# Reshaping an antibody against a bacterial glycoside hydrolase family protein

The target sequence: MLSKKLVRYANSAVSCIYVPISAKMLASFIDFNYNVGEYRFCHSSTVELLNKREYEAACEGMRKYTLSG

The starting antibody Fv: VH: EVHLQQSGPELVKPGASVKMSCKTSGYTFTRHFMHWMKQSHGKSLEWIGGINPSSGYTTYNQKFKVRATLTVGRSSSTAYMDLRSLTSEDSAVYYCVRADGYDPRRFDVWGAGTTVTVSS VL: DIVLTQSPGSLTVSLGQRATISCRASESVKRVFINFMHWYQQKPGQSPKLLIYRASNLAFGIPARFNGSGSGTDFALTINPVEADDVATYFCQQTGTEQRTFGGGTKLEIK

Predicted complex (target, then binder):
Amino acid sequence: MLSKKLVRYANSAVSCIYVPISAKMLASFIDFNYNVGEYRFCHSSTVELLNKREYEAACEGMRKYTLSG
Amino acid sequence: EVHLQQSGPELVKPGASVKMSCKTSGYTFTRHFMHWMKQSHGKSLEWIGGINPSSGYTTYNQKFKVRATLTVGRSSSTAYMDLRSLTSEDSAVYYCVRADGYDPRRFDVWGAGTTVTVSS
Amino acid sequence: DIVLTQSPGSLTVSLGQRATISCRASESVKRVFINFMHWYQQKPGQSPKLLIYRASNLAFGIPARFNGSGSGTDFALTINPVEADDVATYFCQQTGTEQRTFGGGTKLEIK
């Protein structure tokens, strides 16, 4: 079930991701966006790594960033 | 008032380099990506690249990647573009452009442009 | 790169009439839920100004007589009614890919 909150954070996440991404990985990054907020998400090193097509590094960065913050 | 103050016109010879500046005011410099666009006389625009002023992370149009370098001076709230190995095809107006802080695909504030003329 | 083809290259309209400018993309600029097509106005001697973002949203301070529409590959900017202040060149821009590209522009004149 897709909530209005999920749609908001899906839209803002998609606006910051320029590279191909699977539905499964996108779901993880939408959750990250929700947890850290739209501004931090879009300016994060995690999203920067993702946009360099460094998918494994981006996922690892996401885990460390979420745990520290 | 958000303002992007670009450096003055450049007249250079083929093969030279130019470094142009974009001094910002009226907003927090590190909270907005900065982009650069080229407009040849009477023609459309080309995206050159963008930079995150906070991290220094850059992205480039592949056409310009070898010859363009984007940097920032955080303490001076200034973005820079160094364009090397100029040819007559580089004669154009170059704009710095601020992206929205929440929607980085929205280019909301444009500088007035720096005119570069490459002549033999 | 996604090629954006604008039509017409120029058009001349009377004050109070409707002007419609087309932008066609060589591939879809829709990503998930969002059409990443934008419109800019550039008056003579000025830098571009954002009019419409994400196909149909008015930028801040833009009058409602500007309207954006379309999806996927086919987009339009409509100005109704056209006013004297609208003399400018209009550009579409896509940001659906990392390589952002612009249309060739449409020059609007008032007769």

The site on this bacterial glycoside hydrolase family protein is mostly helical, including Asn11, Val14, Ser15, Glu38, Tyr39, His43 and Glu48, with a loop around Tyr18. Numbering runs sequentially along each chain, and antibody residues are labelled VH or VL. Every structure and binding outcome here is computed, and none is measured.

## Round 1: VH N52D

We begin with VH N52D, and the modelled interface deteriorates sharply. The original asparagine, in CDR-H2, hydrogen-bonds to target Glu48. Aspartate would exchange that donor for a negative charge beside another negative charge. Repulsion is a plausible cause, though the variant cannot be placed reliably on the target.

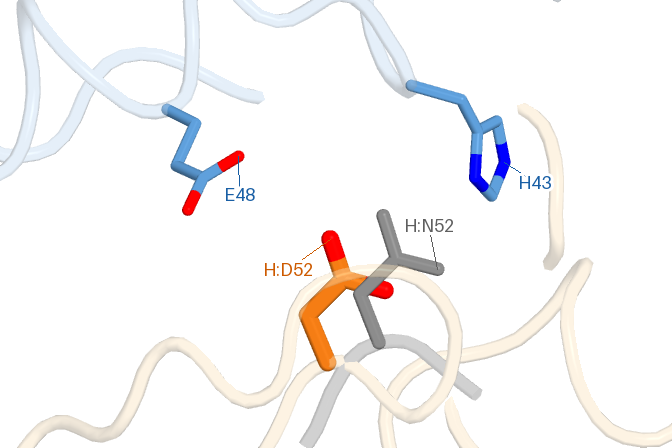
VH N52D near target His43 and Glu48, with the old side chain gray, the new one orange and target residues blue. Only one of the repeated predictions is pictured each time, with dashes for its possible hydrogen bonds; the text goes by what most predictions agree on, which may be fewer bonds.

## Round 2: VH P104K and R105T

With VH P104K and R105T, the modelled interface falls far below the running best, still our starting design. In CDR-H3, Pro104 rests against target Cys16 and Cys42, while Arg105 hydrogen-bonds to the backbone of target Val14, Ser15 and Ile17. Threonine probably cannot span that stretch, but without a dependable binding geometry we cannot apportion blame.

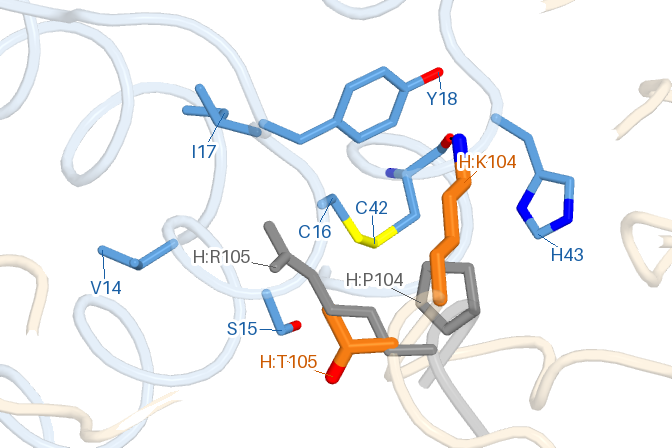
VH P104K and R105T beside target Val14 through Tyr18 and Cys42.

## Round 3: VH R31K and P104Y

Under VH R31K and P104Y, the modelled interface deteriorates. In CDR-H1, Lys31 only grazes target Tyr39, where arginine nestled. VH Tyr104 keeps target Cys16 and hydrogen-bonds to the Cys42 backbone, but VH Phe33 loses target His43 and VH Asn52 loses Glu48. The bulkier ring may be displacing its neighbours.

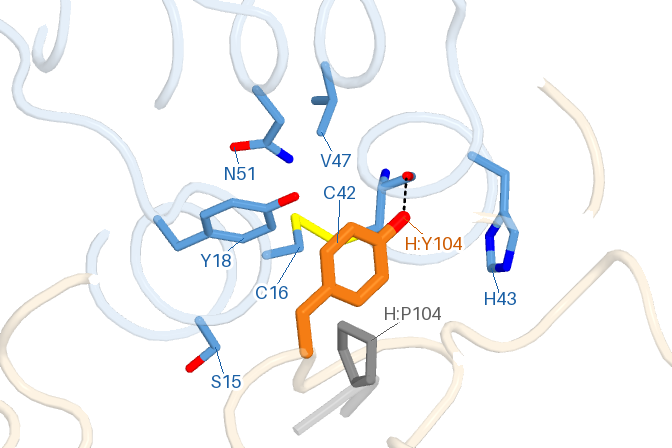
VH P104Y among target Ser15, Cys16, Tyr18, Cys42 and His43.

## Round 4: VH S55D, Y57L and Y102F, with VL F36L

Next come VH S55D, Y57L and Y102F with VL F36L, a combination that greatly worsens the modelled interface. No trustworthy arrangement emerges. Originally, VH Ser55 hydrogen-bonds to target Glu48, VH Tyr57 covers Glu48 and Lys52, VH Tyr102 meets Tyr39, and VL Phe36 covers Val14 and Ser15. Another acid near Glu48 is suspect, as is losing aromatic surface to leucine.

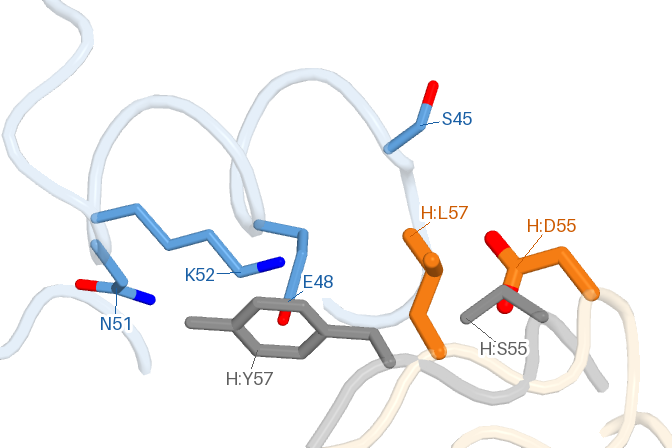
VH Y57L and S55D near target Glu48 and Lys52.

## Round 5: VH F33V and P104L

Pairing VH F33V with P104L makes the modelled interface deteriorate. Valine loses the contact that phenylalanine makes with target His43, presumably for lack of reach. VH Leu104 keeps both target cysteines and adds Tyr18 and a backbone hydrogen bond to Ser15, but VH Arg105 gives up its own bond to Ser15.

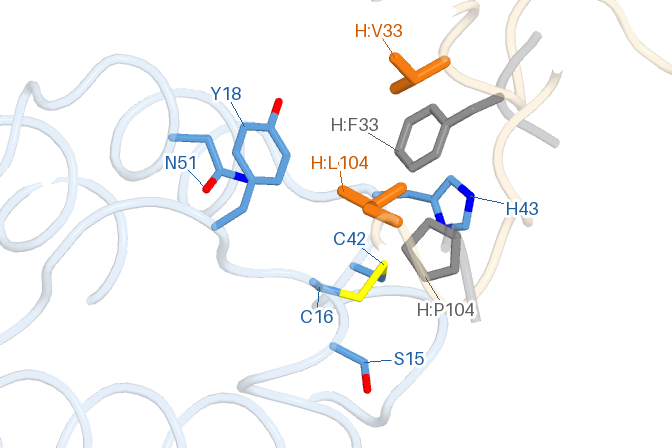
VH P104L and F33V around target Ser15, Cys16, Tyr18, Cys42 and His43.

## Round 6: VH Y102K

With VH Y102K, the modelled interface improves, giving a new running best. Tyrosine leaned on target Tyr39; lysine lies along both Tyr39 and Glu38. Its charge plausibly suits the glutamate despite target Arg8 nearby. Elsewhere, VH Asn52 gains a hydrogen bond to the target His43 backbone, and VL Phe33 and Ile34 reach Val14.

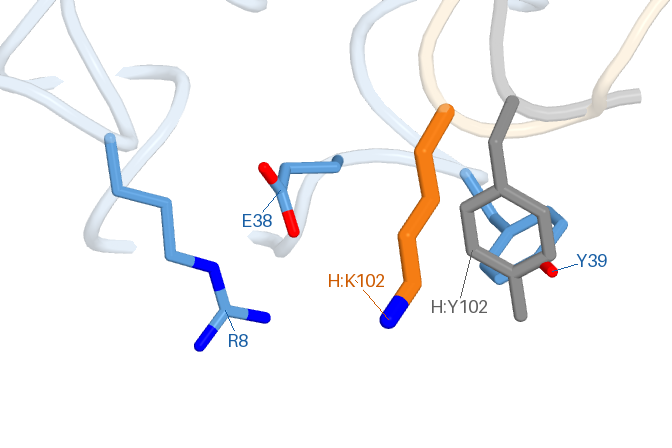
VH Y102K beside target Arg8, Glu38 and Tyr39.

## Round 7: VH D103G

A large deterioration in the modelled interface follows VH D103G. Aspartate only brushes target Ser15, and glycine is similarly peripheral. VH Phe33 slips from target Cys42 and VL Phe33 from Val14, but these losses hardly explain the size of the drop. Perhaps glycine leaves CDR-H3 too flexible.

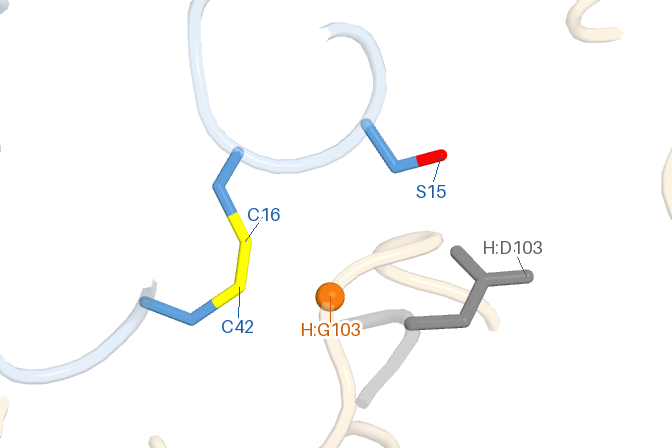
VH D103G near target Ser15, Cys16 and Cys42.

## Round 8: VH P104L

Now VH P104L appears alone, and the modelled interface deteriorates. Leucine touches target Cys16 and Cys42 just as proline does. However, VH Phe33 loses Cys42, VH Asn52 loses the His43 backbone, and VL Phe33 loses Val14. Proline's compact, rigid ring may position the surrounding contacts, which would also fit the lysine and tyrosine variants.

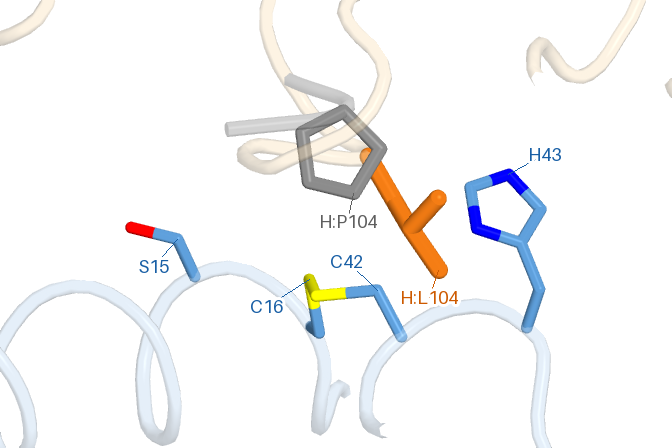
VH P104L among target Ser15, Cys16, Cys42 and His43.

## Round 9: VL F33Y and I34L

VL F33Y and I34L together improve the modelled interface, and both join the running best. In CDR-L1, Tyr33 retains phenylalanine's contacts with target Ala10, Asn11 and Val14, adding hydrogen bonds to the Ala10 and Asn11 backbone and the Asn11 side chain. Leu34 keeps isoleucine's partners, Asn11 and Val14. The added hydroxyl is an appealing explanation, though neither replacement is tested alone.

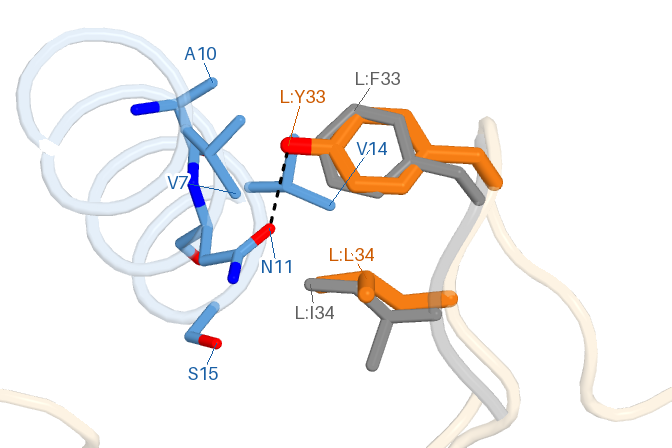
VL F33Y and I34L against target Ala10, Asn11 and Val14.

## Round 10: VH K102F

After VH K102F, the modelled interface deteriorates. In the running best, lysine now forms a salt bridge with target Glu38. Phenylalanine still lies against Glu38 and Tyr39 and removes the like charge near Arg8, but sacrifices that bridge. The attraction seems to outweigh the repulsion.

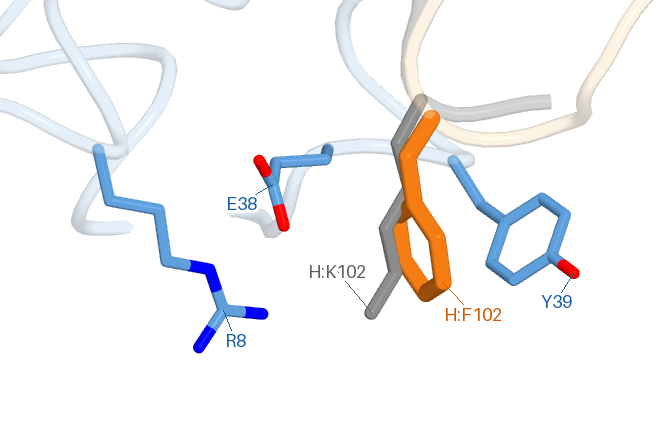
VH K102F beside target Arg8, Glu38 and Tyr39.

## Round 11: VH F33M and G101N, with VL V32M and L34N

The modelled interface deteriorates severely with VH F33M and G101N plus VL V32M and L34N. Beforehand, VH Phe33 covers target Cys42 and His43, with VH Gly101 skimming the same region. VL Val32 touches target Val14 and Leu26, and VL Leu34 touches Asn11 and Val14. Crowding or lost hydrophobic contact could contribute, but the resulting complex is too uncertain to tell.

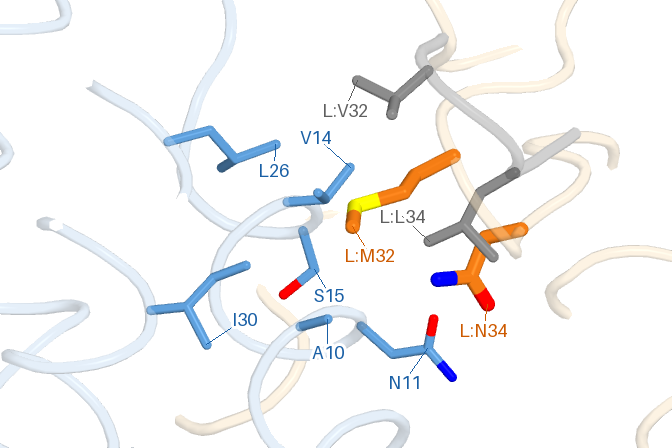
VL V32M and L34N near target Asn11, Val14 and Leu26.

## Round 12: VH N52T and K102Y

Combining VH N52T and K102Y, we see the modelled interface deteriorate. Threonine loses asparagine's hydrogen bonds to target Glu48 and the His43 backbone. Tyrosine stays against target Glu38 and Tyr39 but cannot form the salt bridge. Each replacement removes polar interactions, so either could be responsible.

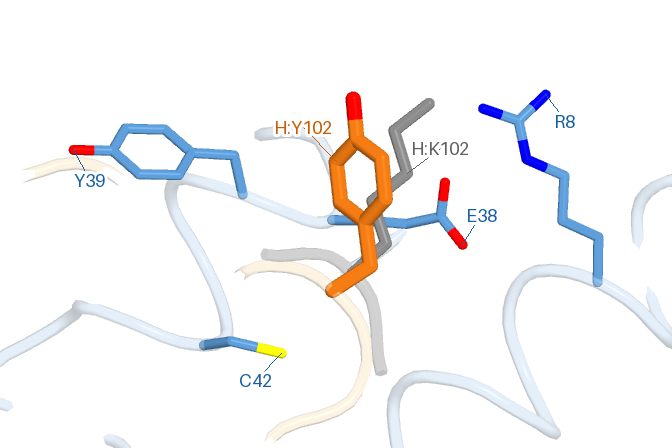
VH K102Y near target Arg8, Glu38, Tyr39 and Cys42.

## Round 13: VH S55N and R105Q

VH S55N with R105Q also brings a deterioration in the modelled interface. Asn55 preserves serine's hydrogen bond to target Glu48. Gln105 retains target Tyr18 and the Ser15 backbone but loses arginine's bonds to Val14 and Ile17, even as VL Arg31 moves onto Ile17 and Tyr18. Arginine's long, branched donor group probably suits this stretch better.

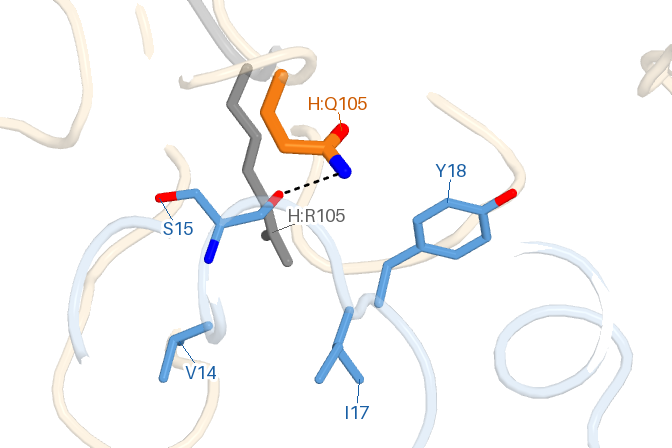
VH R105Q alongside target Val14, Ser15, Ile17 and Tyr18.

## Round 14: VH K102Y, with VL Y33F, A59Q and T97N

Given VH K102Y and VL Y33F, A59Q and T97N, the modelled interface deteriorates substantially. VH Tyr102 keeps target Tyr39 but loses Glu38. VL Phe33 forfeits tyrosine's hydrogen bonds and shifts toward target Leu2 and Val7. VL position 59 stays off the target, and 97 only skims Tyr18. The lost polar interactions are the likeliest causes.

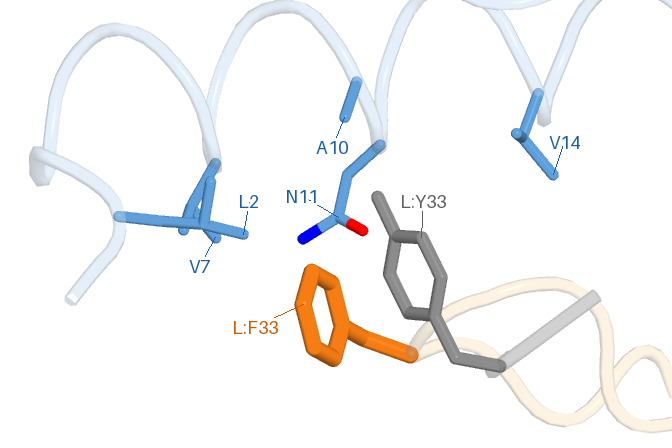
VL Y33F among target Leu2, Val7, Ala10, Asn11 and Val14.

## Round 15: VH S54G, with VL R31Y, N57K and A59Q

With VH S54G and VL R31Y, N57K and A59Q, the modelled interface improves, and all four carry forward. VL Arg31 merely grazed target Val14; tyrosine settles against Val14, Ile17, Tyr18 and Val19 and hydrogen-bonds to the Val19 backbone. VH position 54 loses a faint touch on target His43, while VL 57 and 59 remain without lasting contact. An aromatic ring suits this hydrophobic patch, although its contribution is not isolated.

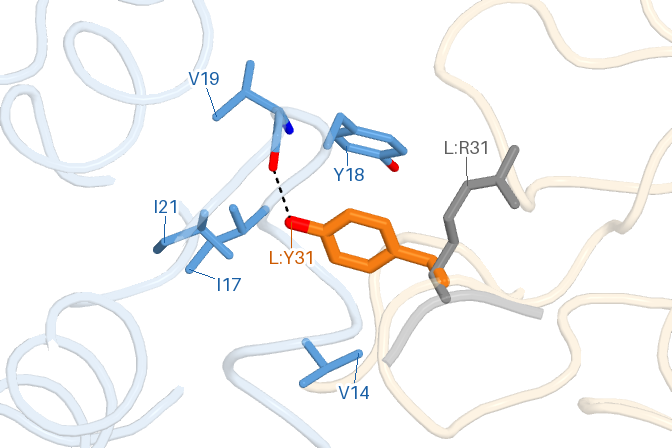
VL R31Y against target Val14, Ile17, Tyr18 and Val19.

## The resulting design

The best design overall is this one: VH: EVHLQQSGPELVKPGASVKMSCKTSGYTFTRHFMHWMKQSHGKSLEWIGGINPGSGYTTYNQKFKVRATLTVGRSSSTAYMDLRSLTSEDSAVYYCVRADGKDPRRFDVWGAGTTVTVSS VL: DIVLTQSPGSLTVSLGQRATISCRASESVKYVYLNFMHWYQQKPGQSPKLLIYRASKLQFGIPARFNGSGSGTDFALTINPVEADDVATYFCQQTGTEQRTFGGGTKLEIK

It carries VH S54G and Y102K, and VL R31Y, F33Y, I34L, N57K and A59Q. Its interface is predicted with confidence and is far better than the starting one in the models.

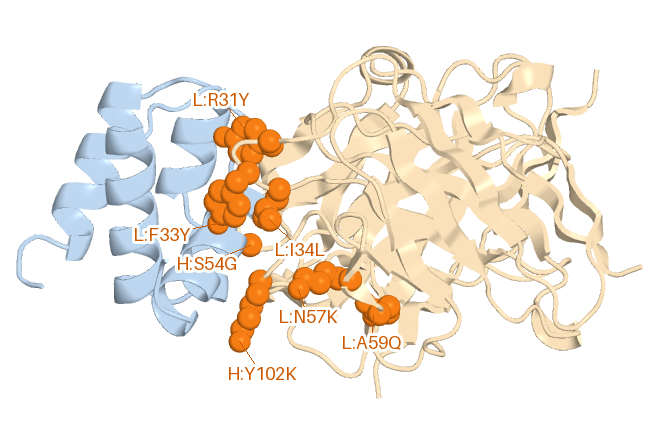
The final complex, with the target pale blue, the antibody pale orange and side chains that differ from the start as orange spheres.

## What this target wants

The predictions favor neutral hydrogen-bond donors at VH 52 and 55 facing target Glu48, and lysine at VH 102 for Glu38. They favor keeping VH Asp103, the compact Pro104 against the target cysteines, and Arg105 along the target backbone from Val14 to Ile17. VH Phe33 and Tyr57 supply aromatic cover for target His43 and Lys52, respectively.

Around target Val14, the favored designs offer hydrophobic side chains at VL 32, 34 and 36, with tyrosines at VL 31 and 33 that combine ring contact with backbone hydrogen bonds. Several of these preferences rest on grouped replacements and remain tentative.

The models argue against acids facing target Glu48, aromatics in place of VH Lys102, glycine at VH 103, larger side chains at VH 104 and shorter ones at VH 105.